Designing a nanobody against oig-4

A methionine, flanked by valine and alanine, sits on an exposed strand of the target, the immunoglobulin domain-containing protein oig-4. The structures here are modelled, so every binding effect is a prediction rather than a measurement.

Target: MSFRLWGRCIFFFCFLLEAIDSRGGRRGGKGKGKSNLQFAQVAEFSLVQTVLSDNRSAQIITGSHFSQTYRLGYKLLIICKARGDPRPTIKWYKEGAEIQPKASIHYYEKPIENDTIWSKLEVDPATMGDQGVYACVANNPHGVMAKNFKAEYTY

Starting nanobody: QVQLQESGGGLVQAGGSLRLSCAASERTFSIYGMGWFRQGPGKEREFAAAIFRYGGITYYADSVKGRFTISRDNDKNTVYLQMNSLKPDDTAVYYCAANTLGSLNKGLRPERFDYWGQGTQVTVSS

This is the structural model for those sequences.
Amino acid sequence: MSFRLWGRCIFFFCFLLEAIDSRGGRRGGKGKGKSNLQFAQVAEFSLVQTVLSDNRSAQIITGSHFSQTYRLGYKLLIICKARGDPRPTIKWYKEGAEIQPKASIHYYEKPIENDTIWSKLEVDPATMGDQGVYACVANNPHGVMAKNFKAEYTY
Amino acid sequence: QVQLQESGGGLVQAGGSLRLSCAASERTFSIYGMGWFRQGPGKEREFAAAIFRYGGITYYADSVKGRFTISRDNDKNTVYLQMNSLKPDDTAVYYCAANTLGSLNKGLRPERFDYWGQGTQVTVSS
Repeated sequence: MSFRLWGRCIFFFCFLLEAIDSRGGRRGGKGKGKSNLQFAQVAEFSLVQTVLSDNRSAQIITGSHFSQTYRLGYKLLIICKARGDPRPTIKWYKEGAEIQPKASIHYYEKPIENDTIWSKLEVDPATMGDQGVYACVANNPHGVMAKNFKAEYTY
Repeated sequence: QVQLQESGGGLVQAGGSLRLSCAASERTFSIYGMGWFRQGPGKEREFAAAIFRYGGITYYADSVKGRFTISRDNDKNTVYLQMNSLKPDDTAVYYCAANTLGSLNKGLRPERFDYWGQGTQVTVSS
């Protein structure tokens, strides 16, 4: 196993946490390295710099669980939270198509800090036709990321 | 397995236009992010353009931005690269590629793509 490499989104994600970059990671110039990273003590400066440069891309940092079970007549709620520089936008899709506004469908969003957006898709009341695969898509000039959710009613 | 086949390459004068097509054999084409890469003589394969699986979202290398347009037709399992204002430096073998990653950004590296076509030659004469 290893340490990873590119496609190492994992690796890059791990730090993130983090990440120091938010503040100045802009384009870390040369070296990217930040060899004092606690968990890895990564000695390769260029590796750390690549992670920092990827942090501007829109990324979904939290979201609802993949499996979303709802009761007929009650609410279906799905949440995504994304971060990026500039702050991403979020759009919601069902079965590949962008979801259009309807009486039972509500969108809520909240900008958080200067780089993060929280978004909730609410279907109220939810019916049998609301089953299917949903996605939230976070997008900014530097990248795009999607997370999928499978909604099913319970009998 | 998806199989990719490019077409539309050829010889064109500088300033001209050319449209590349990439047909996919897999009916689940809509689940892939698609990209075009190119490799000039003596150079490494480099990213040119990509299109995300949702929303028609696209990314371009700085060297082609404003001149090239990537698009896709999921009903025909085909991705296109419209190349305008071509320059001799655009001479390369162009490769179509597909991945299943849930994200795209500028500067995608070839290692992030799972499936590749055989390539089509584009030659731009001065």

Numbering is sequential, not an antibody scheme, and residues are the binder's unless assigned to the target. Initially, CDR2 rests around target Val137 and Val144, while the CDR3 backbone pairs with target Val144 and Ala146. Each variant is built on and compared with the reference, the best design so far.

1. Q: Do Phe52Glu, Asn105Lys and Lys106Arg disrupt association? Phe52 in CDR2 covers target Val137, Val144 and Ala146, while the CDR3 pair skims the region around target His142.

A: Yes, predicted association weakens, and the reference stands. No reliable pose emerges. A carboxylate probably suits that nonpolar patch poorly, though no substitution is isolated.

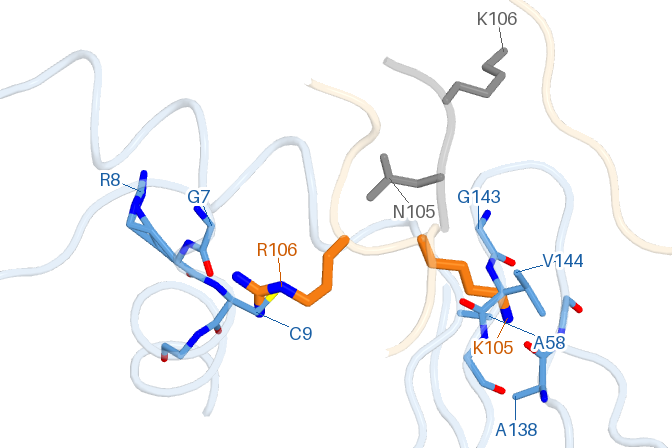
Asn105Lys and Lys106Arg are overlaid on the earlier pose near target Gly143 and Val144, with old side chains gray, new ones orange and target residues blue. Dashes in these pictures mark polar contacts in a single prediction; some don't hold up in repeat predictions, and the text doesn't count them.

2. Q: Is my colleague right that Leu101Ser, Ser103Arg and Lys106Arg together weaken binding? In CDR3, Leu101 has no lasting contact, Ser103 meets target Met145, and Lys106 grazes target Pro141 and His142.

A: No, predicted binding is far stronger, and this becomes the reference. Arg103 hydrogen-bonds to target Ser57 and the Asp54 backbone while lying against target Gln59 and Met145. Arg106 pairs backbones with target His142, and Ser101 brushes target Met145. The pose shifts, bringing CDR1's Phe29 and Tyr32 to target Asn148 at the cost of some CDR2 contacts. The broader footprint may explain the gain.

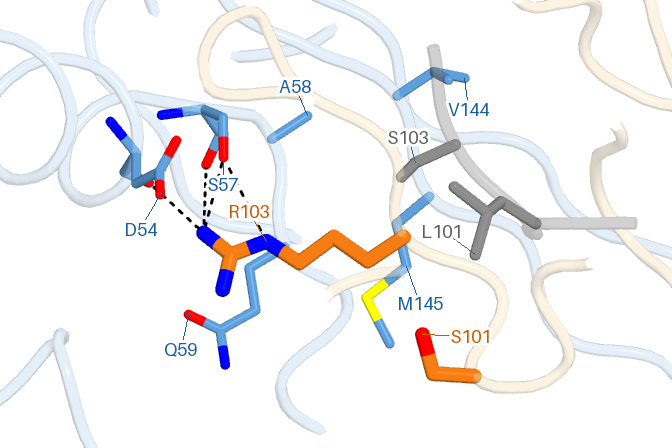
Ser103Arg and Leu101Ser appear with target Asp54, Ser57, Gln59 and Met145.

3. Q: Could you tell me how binding shifts, if at all, with Asn105Ser, Arg106Ser and Glu111Asn? Asn105 now hydrogen-bonds to target Asp54 and Ser57, Arg106 rests against target His142, and Glu111 has no stable partner.

A: It shifts sharply downward in the prediction. Ser106 keeps only the backbone bond, Ser105 hardly reaches the target, and Asn111 stays free. Tyr59 gains contacts, but Phe29 and Tyr32 lose theirs. The serines may be too short to steady CDR3.

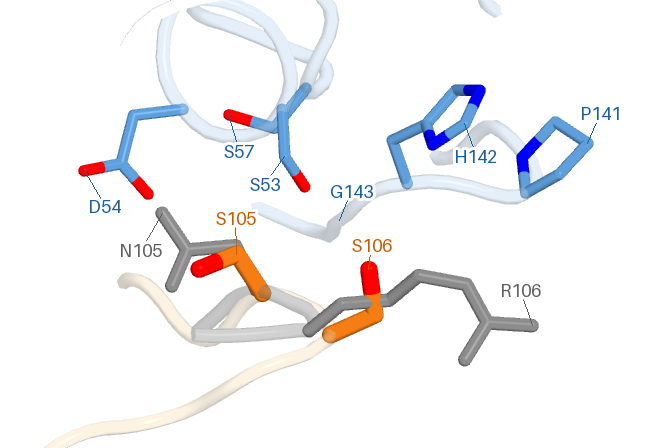
Arg106Ser and Asn105Ser appear with target Asp54, Ser57 and His142.

4. Q: Is the Tyr32Thr, Gly55Tyr, Tyr59Ile variant affinity-enhancing, affinity-reducing or neutral? Tyr32 lies against target Ala146 and hydrogen-bonds to target Asn148. In CDR2, Gly55 grazes target Tyr93 and Tyr59 meets target Val144.

A: Strongly affinity-reducing, by prediction. Tyr55 reaches target Val137, but the pose moves, Thr32 and Ile59 disengage, and Phe52 leaves target Ala146. The shorter, branched replacements probably lack the tyrosines' reach.

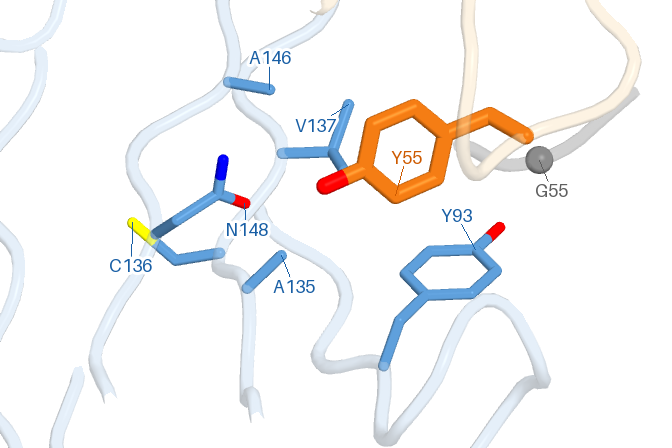
Gly55Tyr appears near target Tyr93 and Val137, with the old binder overlaid on the new pose.

5. Q: Does the Tyr32Phe, Ile57Gly, Arg103Ile variant retain, exceed or fall short of the reference's binding? Tyr32 bonds to target Asn148, Ile57 in CDR2 touches target Val144, and Arg103 bonds to the target's Asp54–Ser57 stretch.

A: It is predicted to fall far short. The model finds no dependable placement. Removing hydrogen-bonding groups and a nonpolar side chain together could explain this, without singling out any one.

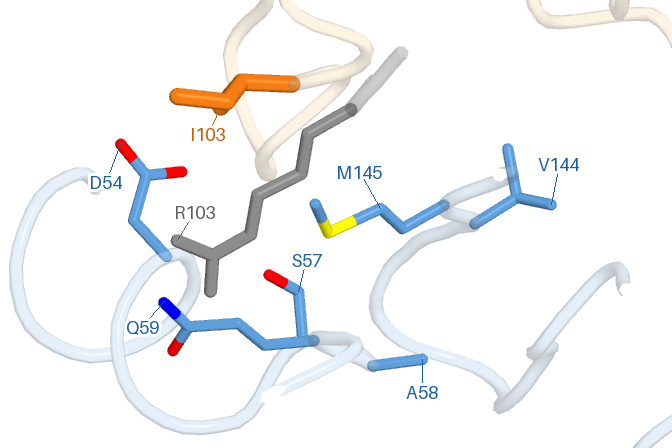
Arg103Ile is overlaid on the earlier pose near target Ser57, Gln59 and Met145.

6. Q: Do Arg103Asp and Arg109Leu disrupt association? Arg103 spans target Ser57, Gln59 and Met145, while Arg109 in CDR3 brushes target Thr50.

A: Yes, modelled association suffers badly. In a different pose, Asp103 meets target Met145 and bonds to the target's Ala146 backbone, while Leu109 finds no partner. Aspartate is short and cannot donate arginine's hydrogen bonds, and losing positive charge near target Asp54 may also hurt.

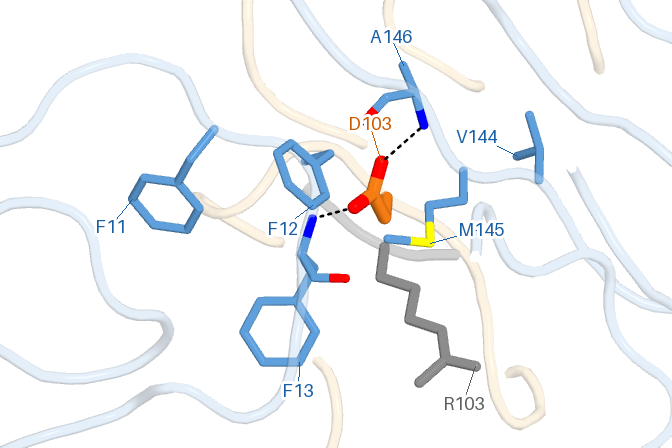
Arg103Asp appears near target Met145 and Ala146, with the old binder overlaid on the new pose.

7. Q: Is it true, as my colleague thinks, that Phe52Leu, Asn105Ser and Gly107His together weaken binding? Phe52 covers target Val144, Met145 and Ala146, Asn105 bonds to target Asp54 and Ser57, and Gly107 in CDR3 makes no regular contact.

A: Yes, predicted binding is much poorer. Leu52 keeps only target Val144, Ser105 loses its grip, and His107 meets target Thr50. The pose shifts, and Arg112 loses its salt bridge to target Asp54. Leucine probably covers the strand less well than a flat ring, though the other substitutions may contribute.

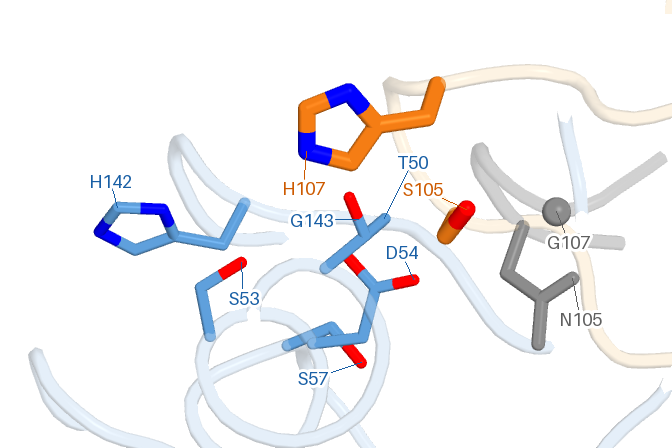
Asn105Ser and Gly107His appear with target Thr50, Asp54 and Ser57.

8. Q: How does binding shift, if at all, with Tyr54Phe, Gly55Lys and Ser101Phe? Tyr54 in CDR2 nestles among target Tyr93, Gly96, Ala135, Val137 and Ala146 and bonds to target Asn148. Gly55 skims target Tyr93, and Ser101 skims target Met145.

A: The prediction shifts steeply downward. The pose moves, and Phe54 keeps most ring contacts but loses target Ala146 and Asn148. Neither Lys55 nor Phe101 engages. The hydroxyl may anchor the ring, although its removal is not tested alone.

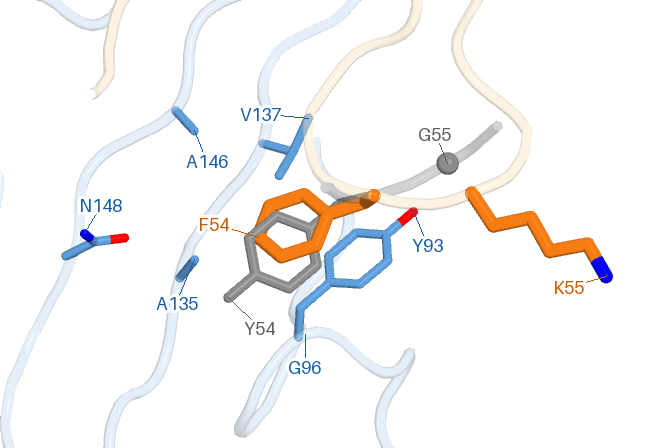
Tyr54Phe and Gly55Lys appear with target Tyr93, Val137 and Asn148.

9. Q: How would you classify the affinity effect of Asn105Leu, Pro110Glu and Arg112Gln, all in CDR3? Asn105 bonds to target Asp54 and Ser57, Pro110 has no lasting partner, and Arg112 forms a salt bridge with target Asp54.

A: They are predicted to enhance affinity, and the variant becomes the reference. Leu105 leans against target Asp54, while Glu110 and Gln112 stay clear. The lost polar bonds appear dispensable, but the contacts do not explain the gain.

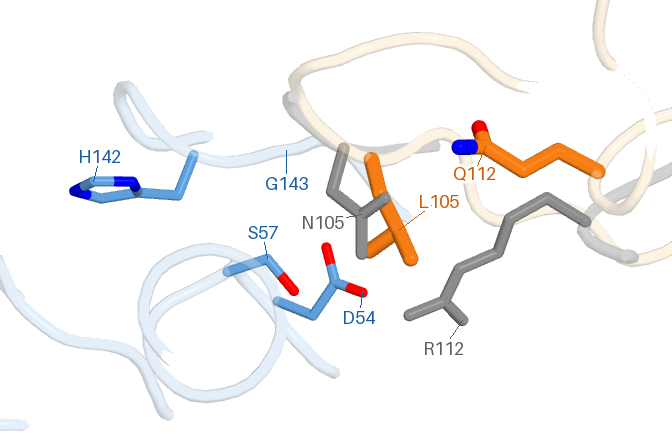
Asn105Leu and Arg112Gln appear with target Asp54, Ser57 and His142.

10. Q: Does the Gly107Ala, Leu108Ile variant retain, exceed or fall short of the reference's binding? Neither original CDR3 residue touches the target consistently.

A: It exceeds it in the model and becomes the reference. Ala107 grazes target Thr50 and Asp54, Ile108 stays away, and Ile57 regains target Asn139. With so little new contact, a steadier loop is one possible reason, since alanine is less flexible than glycine.

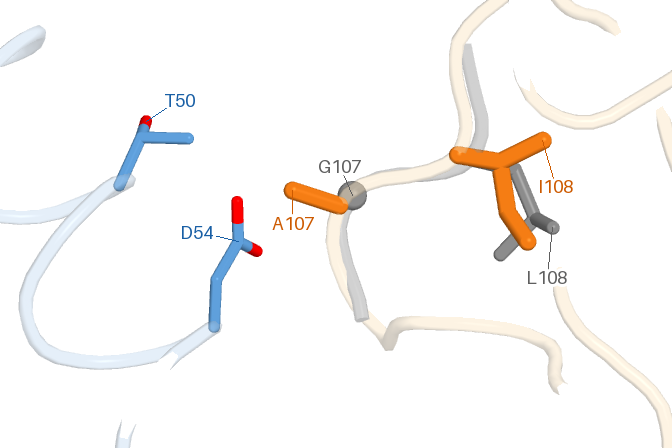
Gly107Ala and Leu108Ile appear with target Thr50 and Asp54.

11. Q: Do Tyr32Phe and Arg103Pro disrupt association? Tyr32 bonds to target Asn148, and Arg103 bonds to target Ser57 and Ala58 while lying along target Gln59 and Met145.

A: Yes, computed association weakens. Phe32 stays against target Ala146 and Asn148 without the hydrogen bond, and Pro103 keeps only target Met145. Gly102 loses its backbone bond to target Ala146, and Ile57 leaves target Asn139. Proline may distort the strand pairing, besides removing arginine's reach.

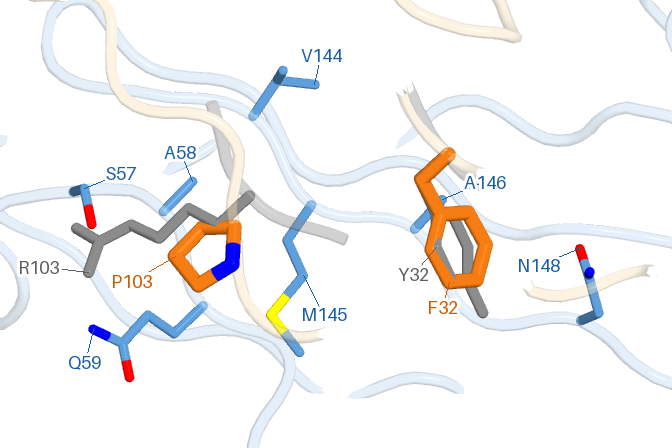
Arg103Pro and Tyr32Phe appear near target Ser57, Met145 and Asn148, with the old binder overlaid on the new pose.

12. Q: Is my colleague right to expect poorer binding with Tyr59Leu, Arg103Trp and Leu104Ser? Tyr59 touches target Val144, Arg103 reaches target Ser57 and Ala58, and Leu104 pairs backbones with target Val144.

A: Yes, predicted binding is far poorer. No trustworthy pose is found, so the cause is uncertain. Rigid tryptophan is unlikely to reproduce arginine's hydrogen bonds.

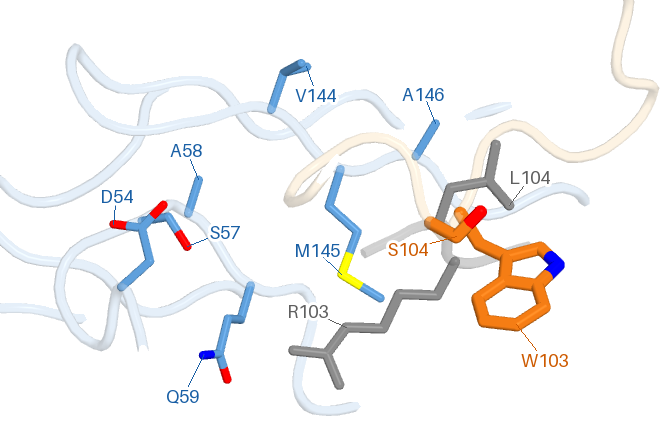
Arg103Trp and Leu104Ser appear with target Ser57, Val144 and Met145.

13. Q: Could you tell me how binding shifts with Phe52Gly, Ile57Gly and Leu104Phe? Phe52 covers target Val137 and Val144 through Ala146, Ile57 meets target Asn139 and Val144, and Leu104 bonds to the target's Val144 backbone.

A: It shifts far downward in the model. The binder's placement is unresolved. The glycines presumably strip away CDR2's nonpolar surface, and Phe104's role cannot be separated.

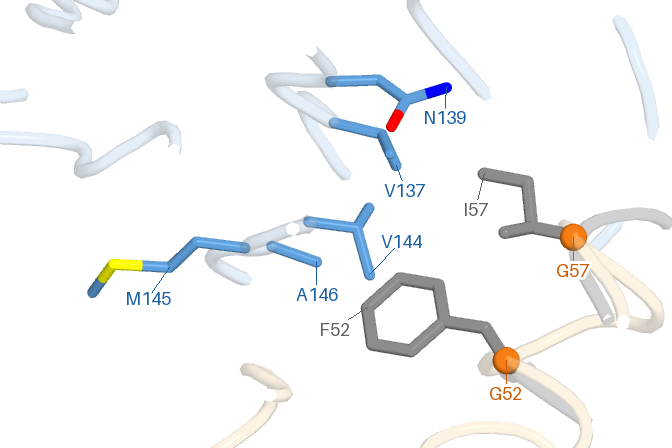
Phe52Gly and Ile57Gly are overlaid on the earlier pose near target Val137, Asn139 and Val144.

14. Q: Is the Gly102Ala, Leu105His variant affinity-enhancing, affinity-reducing or neutral? Gly102 pairs backbones with target Ala146, and Leu105 leans on target Asp54.

A: Roughly neutral, by prediction, so the reference stays. Ala102 preserves the pairing. His105 keeps target Asp54 and bonds to target Ser57, while Arg103 loses its bond to that serine's side chain and Arg109 meets target Thr50. The exchanges may cancel.

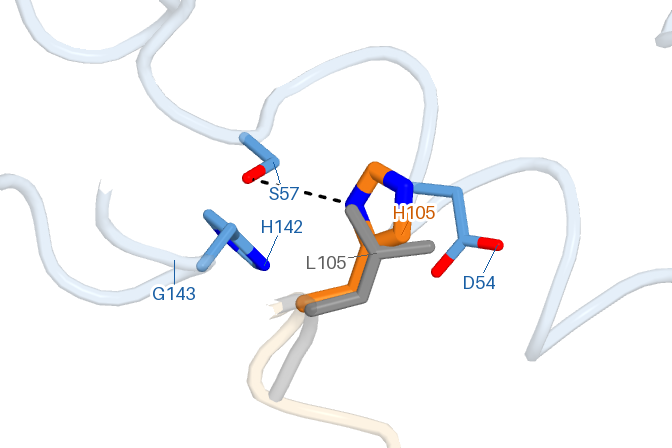
Leu105His appears with target Asp54, Ser57 and His142.

15. Q: Does the Tyr59Val, Arg106Ser variant retain, exceed or fall short of the reference's binding? Tyr59 touches target Val144, and Arg106 both contacts and pairs backbones with target His142.

A: It is expected to fall short. Ser106 keeps those contacts and adds a bond to the target's His142 backbone, but Val59 disengages and Ile57 leaves target Asn139. Looser CDR2 packing is a plausible cause.

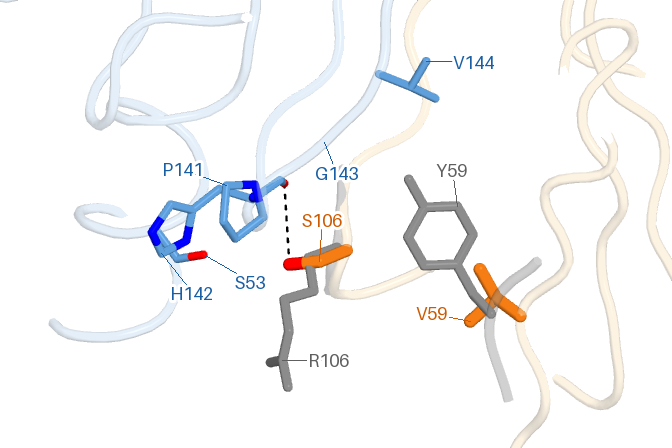
Arg106Ser and Tyr59Val appear with target His142 and Val144.

The best design is variant 10, which carries the substitutions of variants 2, 9 and 10. Its modelled interface is confident, and its predicted binding far exceeds the start's.

Final nanobody: QVQLQESGGGLVQAGGSLRLSCAASERTFSIYGMGWFRQGPGKEREFAAAIFRYGGITYYADSVKGRFTISRDNDKNTVYLQMNSLKPDDTAVYYCAANTSGRLLRAIREEQFDYWGQGTQVTVSS

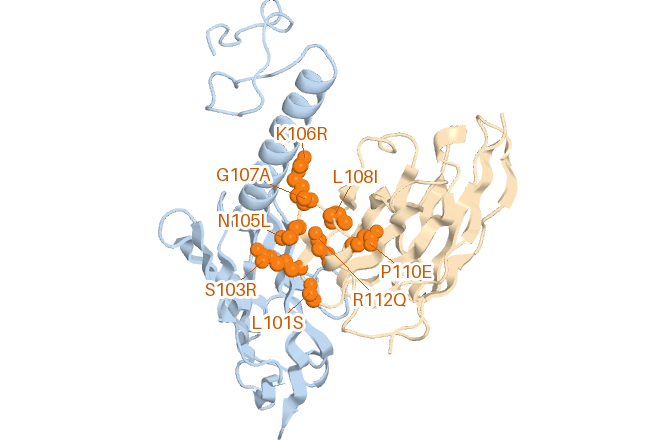
The final complex shows the target in pale blue, the binder in pale orange and side chains differing from the start as orange spheres.

The predictions favor a binder that pairs its backbone with target Ala146, Val144 and His142 through positions 102, 104 and 106. Around that strand, they favor Phe52, Ile57 and Tyr59 covering target Val144, and tyrosines at 32 and 54 offering both ring packing and hydrogen bonds to target Asn148. Position 103 suits arginine, long enough to cross target Met145 and bond to the target's Ser57–Ala58 loop. Beside target Asp54, which forms a salt bridge with Arg109 in the final model, leucine or histidine serves at 105, with small alanine at 107.

The predictions disfavor shrinking the aromatic residues, removing those tyrosine hydroxyls, replacing Arg103, or placing serine at 105 or 106. Because substitutions always come in groups, these preferences remain inferences.